# Residue replacements in a nanobody against a DUF4177 protein

The target was a DUF4177 domain-containing protein from Paracoccaceae: MTSTSRLFSPALLIALLLASPAGAECFADYKAKQESPYRLHYGVMKIDSDPCTMSDSVSATVSGRLQAAGWQLLSVQSVFDESGLESRKQDAGGYFLRF

The starting binder was a 120-residue nanobody: DVQLVESGGGLVQAGGSLRLSCAASGFTVSSYFMYWGRQAPGKGREWVSDIMSATGLTYYASSVKGRFTISRDNAKNTLYLQMNNLKPEDTALYYCVKTLNPNSGGIVVWGQGTQVTVSS

Predicted structure:
Amino acid sequence: MTSTSRLFSPALLIALLLASPAGAECFADYKAKQESPYRLHYGVMKIDSDPCTMSDSVSATVSGRLQAAGWQLLSVQSVFDESGLESRKQDAGGYFLRF
Amino acid sequence: DVQLVESGGGLVQAGGSLRLSCAASGFTVSSYFMYWGRQAPGKGREWVSDIMSATGLTYYASSVKGRFTISRDNAKNTLYLQMNNLKPEDTALYYCVKTLNPNSGGIVVWGQGTQVTVSS
């Protein structure tokens, strides 16, 4: 009787299922202001940018989201992947991934 | 008795350099969000550069990036702005600011400012 199958190894399927997409998330840090009263903040924002590099479209995206929240963009400081998040978290405070 | 005193301004020709100082008393500069601002006659206040309290990382307005360098000396409780390759559009009253919170907020204390005039 052919009761068993020395089949294939489930390890091959598990290894394939654990393969994650290589796409890194993209982020920008920035300075923004409000008038009346004058206020400044430093923040970090997740953006959709591929490649994850500085561009005019990054600045426009950041500016548009800030404007919707009542802030005026002063400057995009840098664009970076997930590895840049932890070093900026304390400085951004309440503006870390808020908008 | 929180006080900020700016110095080091003056008249300089375009292309020249100046180093501004902001001596603080009554608080520790490394505990607060500190920045340099400037105001030209008839214009609004412009953020120029800052140094974050926790990380010591520095940030710059695009108009001055690559030409200006902010730093602090925590032992002297003093903030600095090295300004190189000065342009006539850099002419302004430069002032340092202590804010309400360590990483954001409105202005709590301003210095009197130090005048920088760049001739063409």
């Amino acid at each position: 009787m052919t009761s068993t199958s020395r089949l294939f190894s489930p390890a091959l399927l598990i290894a394939l299922l654990l393969a994650s997409p290589a796409g890194a998330e993209c982020f920008a840090d920035y300075k923004a202001k409000q008038e009346s009263p004058y206020r400044l903040h430093y923040g970090v924002m997740k953006i959709d940018s591929d490649p994850c590099t500085m561009s005019d479209s990054v600045s426009a995206t950041v500016s548009g989201r800030l404007q919707a929240a009542g802030w005026q963009l002063l400057s995009v400081q840098s664009v970076f992947d997930e590895s840049g998040l932890e070093s900026r978290k304390q400085d951004a405070g309440g503006y870390f991934l808020r908008f | 008795d929180v006080q900020l005193v700016e110095s080091g301004g003056g008249l300089v020709q375009a292309g020249g350099s100046l180093r501004l100082s902001c001596a603080a008393s009554g608080f520790t500069v490394s505990s607060y969000f500190m920045y340099w601002g400037r105001q030209a006659p008839g214009k609004g206040r412009e953020w120029v550069s800052d140094i974050m309290s926790a990380t010591g990382l520095t940030y710059y307005a695009s108009s001055v990036k690559g030409r200006f360098t902010i730093s602090r000396d925590n032992a002297k409780n003093t903030l600095y702005l090295q300004m190189n390759n000065l342009k006539p559009e850099d002419t302004a009253l430069y002032y340092c600011v202590k804010t309400l919170n360590p990483n954001s907020g409105g202005i709590v204390v301003w210095g009197q400012g130090t005048q920088v005039t760049v001739s063409s």

Numbering runs sequentially along each chain, not by an antibody scheme. All structures and changes in binding described here were predicted, not measured.

The site combined target strand residues, including Lys31, Leu40 and Tyr42, with loop residue Tyr38 and a helix carrying Gln90 and Asp91. In the starting model, the binder's Phe33, Tyr35 and Trp47 gathered around target Leu40, while binder Asp50 formed a salt bridge with target Lys31. CDR2 met the helix, and CDR3 made a backbone hydrogen bond to target Leu40. Each round was compared with the best design so far, the parent sequence.

## Round 1: Y35V

Y35V in CDR1 left predicted affinity about level and was not kept. Tyrosine had rested on target Leu40, whereas valine found no consistent partner. The binder shifted, its Phe33 moving from target Leu40 to Tyr42, and new backbone hydrogen bonds to the helix may have offset the losses.

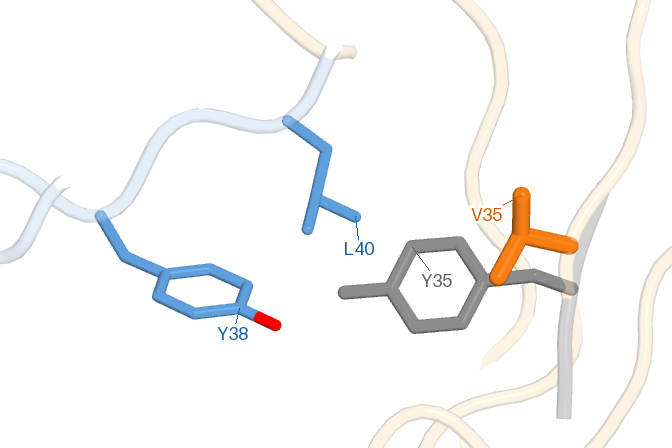
Y35V is shown with the old side chain in gray, the new one in orange, and target Tyr38 and Leu40 in blue. These views use one predicted model apiece and draw its polar contacts as dashes; the description keeps to bonds found in a majority of the models.

## Round 2: M52L/T55S/S104T

With M52L/T55S/S104T, predicted binding was essentially unchanged, so the parent sequence stood. In CDR2, leucine preserved methionine's packing against target Tyr42 and Asp91, and serine still hydrogen-bonded to Asp91, as befits conservative replacements. In CDR3, Thr104 gave up serine's contact with target His41.

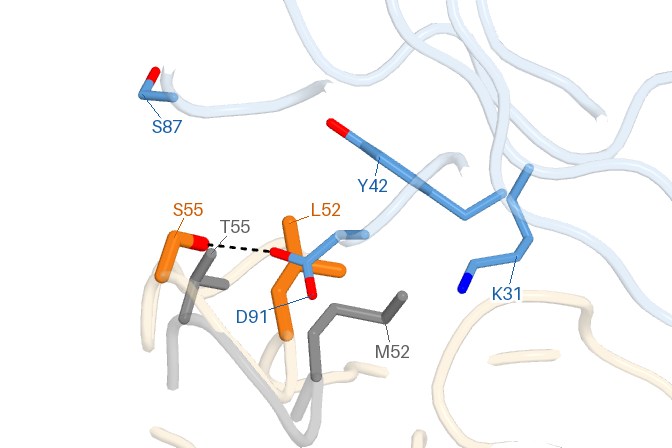
M52L and T55S appear with target Lys31, Tyr42, Ser87 and Asp91.

## Round 3: M52G

M52G made little difference to predicted affinity and was set aside. Glycine lost the packing against target Tyr42 and only grazed Asp91. Binder Phe33 moved from target Leu40 onto Tyr42, perhaps substituting for the missing side chain.

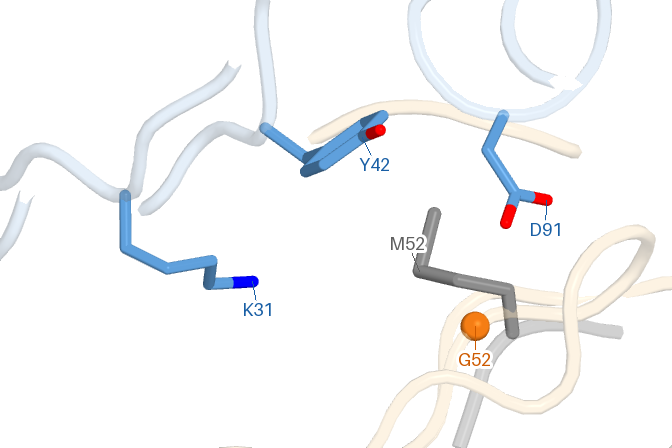
M52G is drawn with target Lys31, Tyr42 and Asp91.

## Round 4: T55D/L57V/N103L

Predicted affinity fell with T55D/L57V/N103L. Binder Thr55 had hydrogen-bonded to target Asp91, which binder Leu57 and Asn103 only brushed. The variant could not be placed reliably, so its contacts were unknown. Repulsion between the new aspartate and target Asp91 was one possible cause.

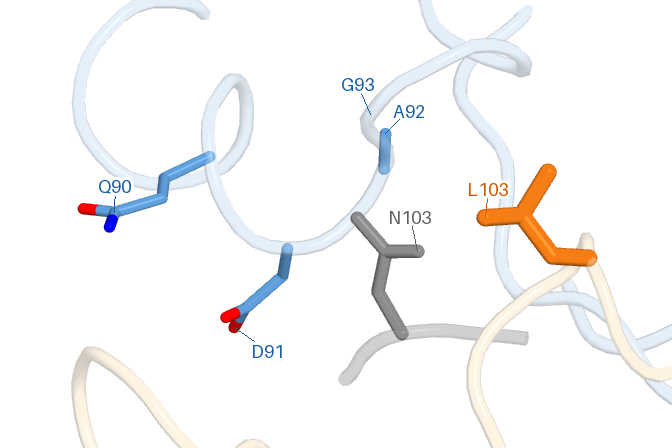
N103L is overlaid on the earlier design's pose, with target Gln90, Asp91, Ala92 and Gly93.

## Round 5: F33N/M52L/I107N

F33N/M52L/I107N gave stronger predicted binding and became the parent sequence. In CDR1, position 33 exchanged aromatic packing against target Leu40 for a hydrogen bond to the backbone of Asp91. Binder Ser53 and Thr55 also gained backbone hydrogen bonds to that residue. Binder Leu52 retained methionine's contacts, and Asn107 in CDR3 stayed peripheral. Better polar pairing with the helix plausibly helped, although no replacement was tested alone.

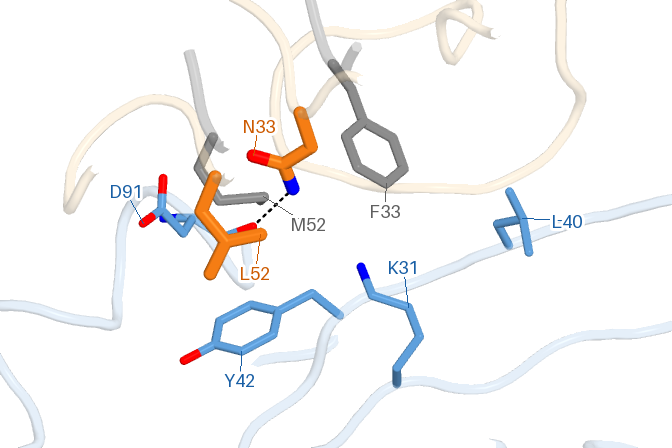
M52L and F33N are shown with target Lys31, Leu40, Tyr42 and Asp91.

## Round 6: S104T

On its own, S104T weakened predicted binding and was dropped. The CDR3 serine had only skimmed target Ala92, Gly94 and Tyr95, and threonine held no lasting contact. Such faint contacts did not explain the loss, or why the same replacement was tolerated within round 2.

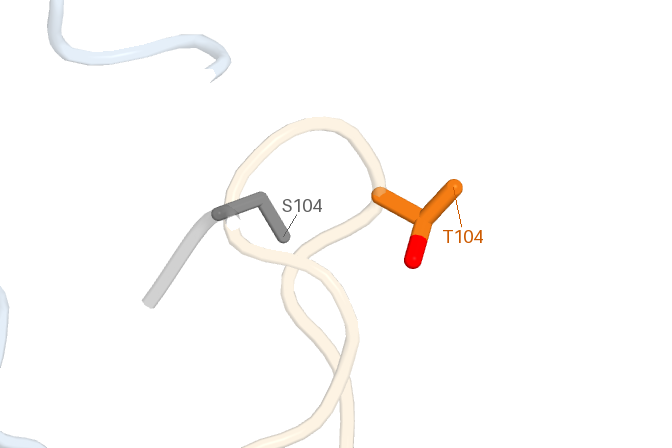
S104T is shown with the old binder laid onto the new pose and no target residue near enough to draw.

## Round 7: A54G/T99H/V108L

Predicted affinity rose with A54G/T99H/V108L, and all three were carried forward. In CDR3, valine had reached only target Leu40, but the longer Leu108 also lay against Tyr38 and Arg39. Binder His99, like threonine, made only glancing contact. Binder Gly54 lost alanine's packing against target Gln90 but kept its backbone hydrogen bond to Asp91, while framework Trp47 gained one to target Tyr38. Broader nonpolar coverage may have contributed to the shared gain.

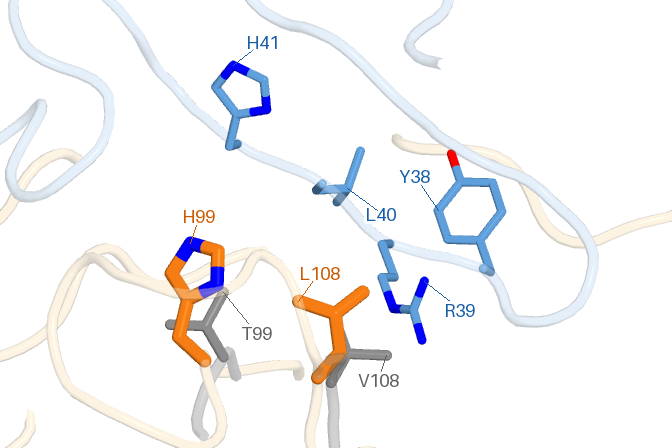
V108L and T99H appear with target Tyr38, Arg39, Leu40 and His41.

## Round 8: L52N/G54L/N103H

L52N/G54L/N103H made predicted binding much weaker. Binder Asn52 scarcely reached target Tyr42 and Asp91, and binder Leu54 met Ser87 but lost the backbone bond to Asp91. The binder's Asn33 lost its bond there too. New contacts from binder His103 to target Gln90 and Gly93 apparently could not repay this loosening around Asp91.

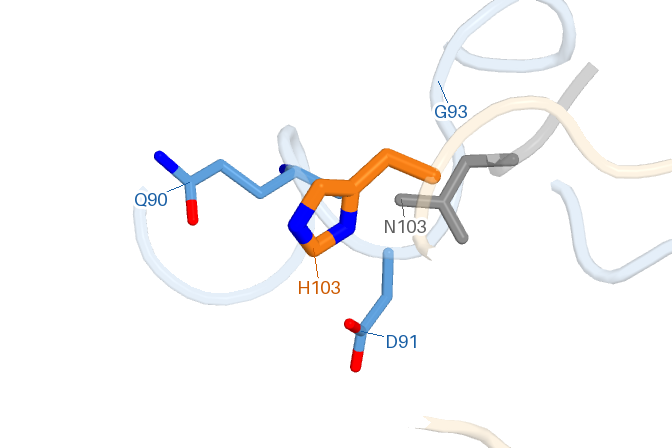
N103H is drawn with target Gln90, Asp91 and Gly93.

## Round 9: L52N/Y59T/L108V

A large fall in predicted affinity followed L52N/Y59T/L108V. This time binder Asn52 hydrogen-bonded to target Lys31 and stayed against Tyr42, but no longer packed against Asp91. Binder Thr59 still met target Gln77, whereas binder Val108 withdrew from target Tyr38 and Arg39. Framework Trp47 also left target Lys31 and Leu40, suggesting that packing had thinned across the site.

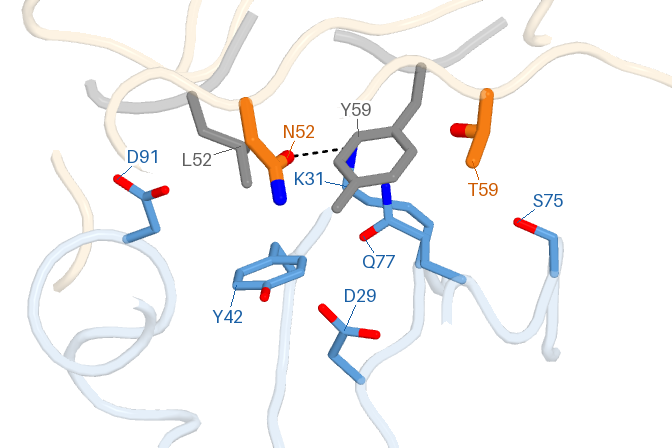
L52N and Y59T are shown with target Asp29, Lys31, Tyr42, Ser75, Gln77 and Asp91.

## Round 10: Y35F/D50Y/G105N

Predicted binding was far weaker for Y35F/D50Y/G105N, and no dependable pose emerged. In the parent sequence, Tyr35 had covered target Lys31 and Leu40, and binder Gly105 had made a backbone hydrogen bond to target Tyr95. Replacing binder Asp50 removed the charge paired with target Lys31, a likely cost that could not be separated from the others.

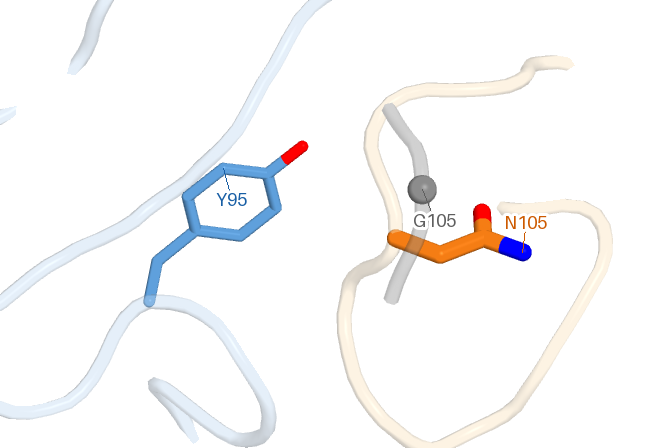
G105N appears with target Tyr95.

## Round 11: G54E

G54E alone sent predicted affinity sharply down. The CDR2 glycine had made a backbone hydrogen bond to target Asp91, and the variant's placement was uncertain. Glutamate adds bulk, restricts the backbone and brings negative charge near an aspartate, any of which might have disturbed the fit.

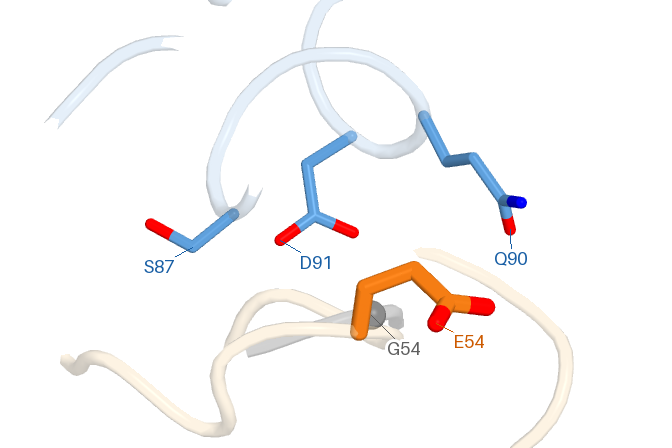
G54E is drawn with target Ser87, Gln90 and Asp91.

## Round 12: Y35D

Y35D strengthened predicted binding and entered the parent sequence. The ring that had lain against target Lys31 and Leu40 gave way to a salt bridge with Lys31, alongside the one from binder Asp50. Binder His99 now settled against target Leu40. Since valine here had brought no gain in the starting design, charge pairing seemed a better explanation than smaller size.

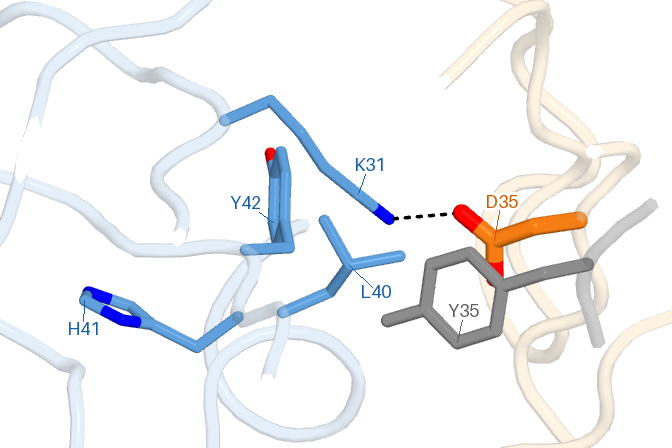
Y35D is shown with target Lys31, Leu40, His41 and Tyr42.

## Round 13: S53N/Y59N/L108Y

With S53N/Y59N/L108Y, predicted affinity fell steeply. Binder position 53 remained marginal, and Asn59 hydrogen-bonded to target Gln77 instead of Asp29. Binder Tyr108 bonded to the backbone of target Leu40 but left Tyr38. Backbone bonds from binder Trp47 to target Tyr38 and binder Gly106 to target Leu40 disappeared, so the larger ring may have disrupted its surroundings.

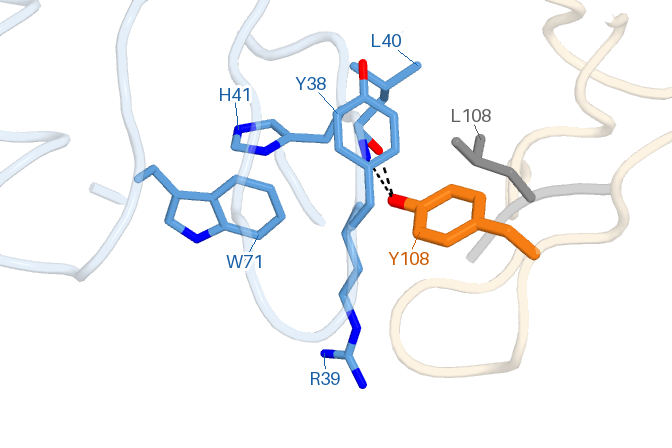
L108Y appears with target Tyr38, Arg39, Leu40, His41 and Trp71.

## Round 14: L52I/G54Y/P102L

L52I/G54Y/P102L yielded weaker predicted binding. Binder Ile52 kept leucine's partners, and Tyr54 added packing against target Ser87 and Gln90 while retaining its backbone bond. In CDR3, Leu102 traded proline's contact with target Gly93 for contacts with Asp91 and Gly94. Binder Thr55, however, lost its packing against target Ser87 and Arg88, possibly displaced by the neighboring tyrosine.

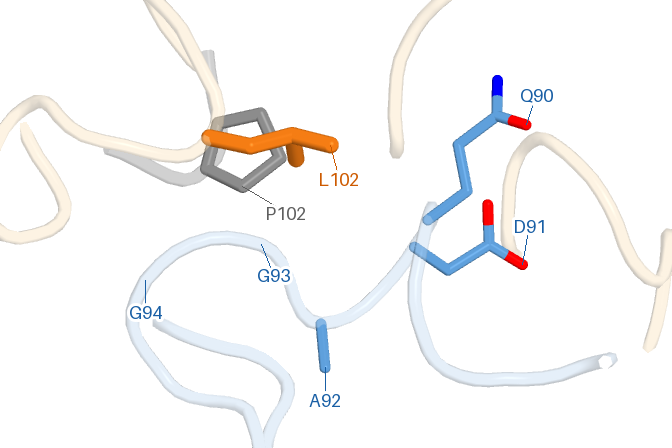
P102L is drawn with target Gln90, Asp91, Ala92, Gly93 and Gly94.

## Round 15: L52A/S53R/T55H

Predicted affinity dropped heavily after L52A/S53R/T55H. Binder Thr55 had hydrogen-bonded to target Asp91 and nestled against Ser87 and Arg88, and histidine maintained none of this. Binder Ala52 fell short of target Tyr42, and binder Gly54 lost its backbone bond. The new Arg53 engaged target Gln90, seemingly too little to compensate.

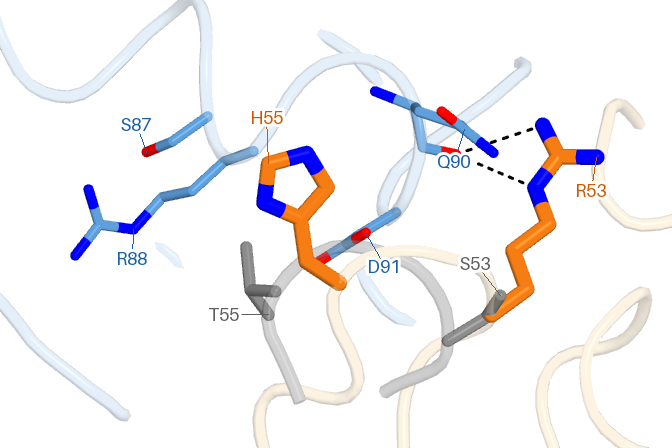
T55H and S53R are shown with target Ser87, Arg88, Gln90 and Asp91.

## Round 16: N33F/D35Y/N107I

Restoring three starting residues through N33F/D35Y/N107I left predicted binding much weaker. All three packed against the target, but at the expense of, respectively, the hydrogen bond to its Asp91 backbone, the salt bridge to Lys31 and the hydrogen bond to Arg39. Binder Thr55 also stopped bonding to target Asp91. Packing appeared a poor substitute for this set of polar interactions.

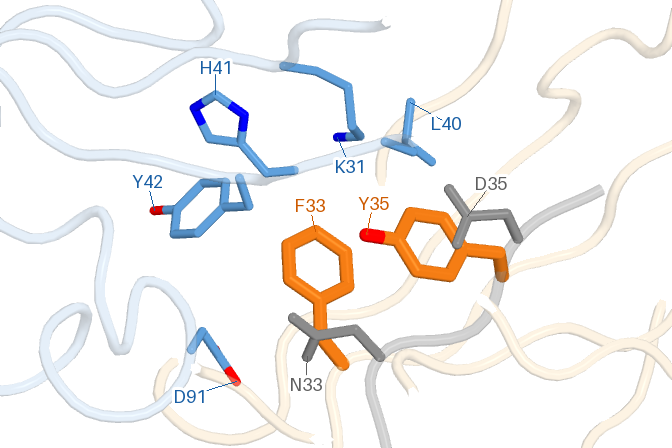
N33F and D35Y appear with target Lys31, Leu40, His41, Tyr42 and Asp91.

## Round 17: H99Y

H99Y lowered predicted affinity. The CDR3 tyrosine kept histidine's contact with target Leu40, added His41 and hydrogen-bonded to Lys31. Yet binder Asp50 lost its packing against that lysine, and binder Trp47 its backbone bond to target Tyr38. The larger ring may have gained its contacts by disturbing more useful ones.

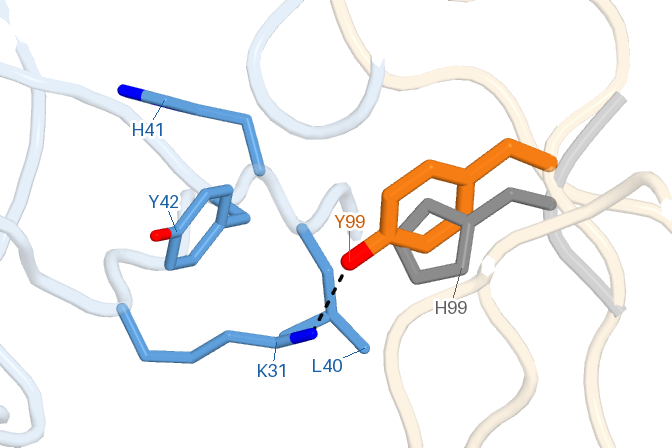
H99Y is drawn with target Lys31, Leu40, His41 and Tyr42.

## Round 18: G105N/G106P/L108F

For G105N/G106P/L108F, predicted binding was far weaker. Binder Gly106 had paired backbone to backbone with target Leu40, but neither Asn105 nor Pro106 held onto the target. Proline lacks an amide hydrogen and constrains the chain, which could have broken that pairing. Binder Phe108 kept target Tyr38 and Leu40, but both it and binder Asn107 lost their interactions with Arg39.

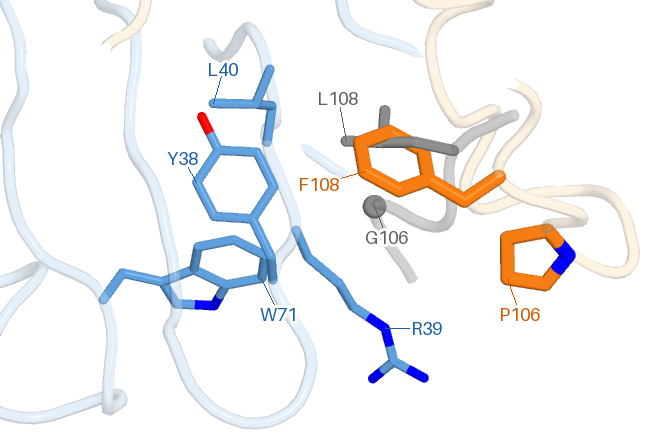
L108F and G106P are shown with target Tyr38, Arg39, Leu40 and Trp71.

## Round 19: S53R/Y59T/G106W

S53R/Y59T/G106W caused a large fall in predicted affinity. Binder Arg53 reached target Gln90, and binder Thr59 swapped a hydrogen bond to target Asp29 for one to Gln77. Like proline, binder Trp106 lost the backbone pairing with target Leu40, and binder Asn107 again released target Arg39. This suggested that the loop relied on glycine's small size or flexibility.

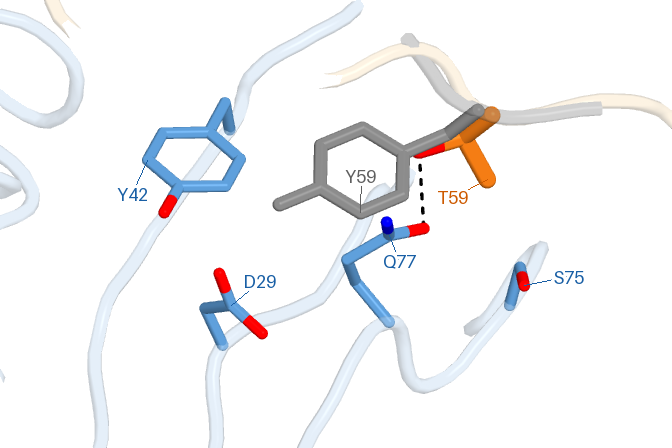
Y59T appears with target Asp29, Tyr42, Ser75 and Gln77.

## The resulting design

The best design came from round 12 and carried F33N/Y35D/M52L/A54G/T99H/I107N/V108L. Its predicted binding was far stronger than that of the starting nanobody, and its interface was modelled with confidence.

Its sequence was: DVQLVESGGGLVQAGGSLRLSCAASGFTVSSYNMDWGRQAPGKGREWVSDILSGTGLTYYASSVKGRFTISRDNAKNTLYLQMNNLKPEDTALYYCVKHLNPNSGGNLVWGQGTQVTVSS

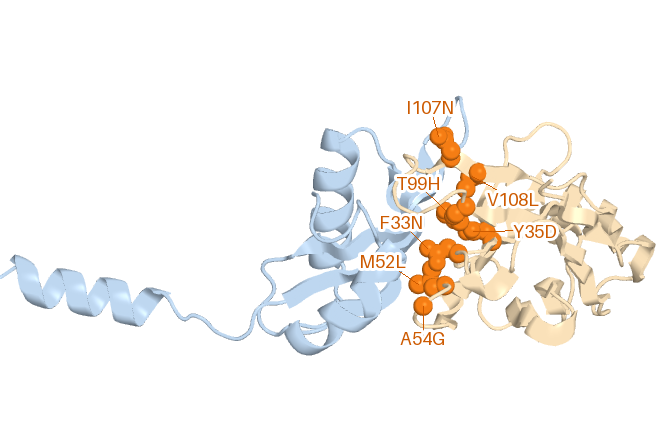
The whole final complex is shown with the target in pale blue, the binder in pale orange and the side chains that differ from the start as orange spheres.

## What this target wants from a binder

On the strands, the predictions favored acidic side chains at binder positions 35 and 50, both paired with target Lys31. Asp35 had the clearest support, because its gain came from a single replacement. Nearby, they favored nonpolar cover for target Tyr38 and Leu40, supplied by binder Leu108 and His99 with framework Arg45, Trp47 and Trp110. Histidine was preferred to tyrosine at 99, and designs replacing Leu108 with valine or an aromatic residue fared poorly, though always with other changes present.

At the helix, the predictions favored compact hydrogen-bonding partners for target Asp91: binder Asn33, Thr55 and the backbone of Gly54. Glutamate at 54 was costly by itself, and bulky residues at 54 or 55, or aspartate at 55, appeared only in losing combinations. Binder Leu52 spanned target Tyr42 and Asp91, although glycine was tolerated there in the starting design, and binder Tyr59 linked target Asp29 and Gln77.

In CDR3, the favored pattern kept Ser104, with Gly106 for backbone pairing with target Leu40 and Asn107 for a hydrogen bond to target Arg39. Much of this evidence came from grouped replacements, but overall the predictions favored preserving these backbone bonds and charge pairs, and avoiding larger side chains that added contacts at their expense.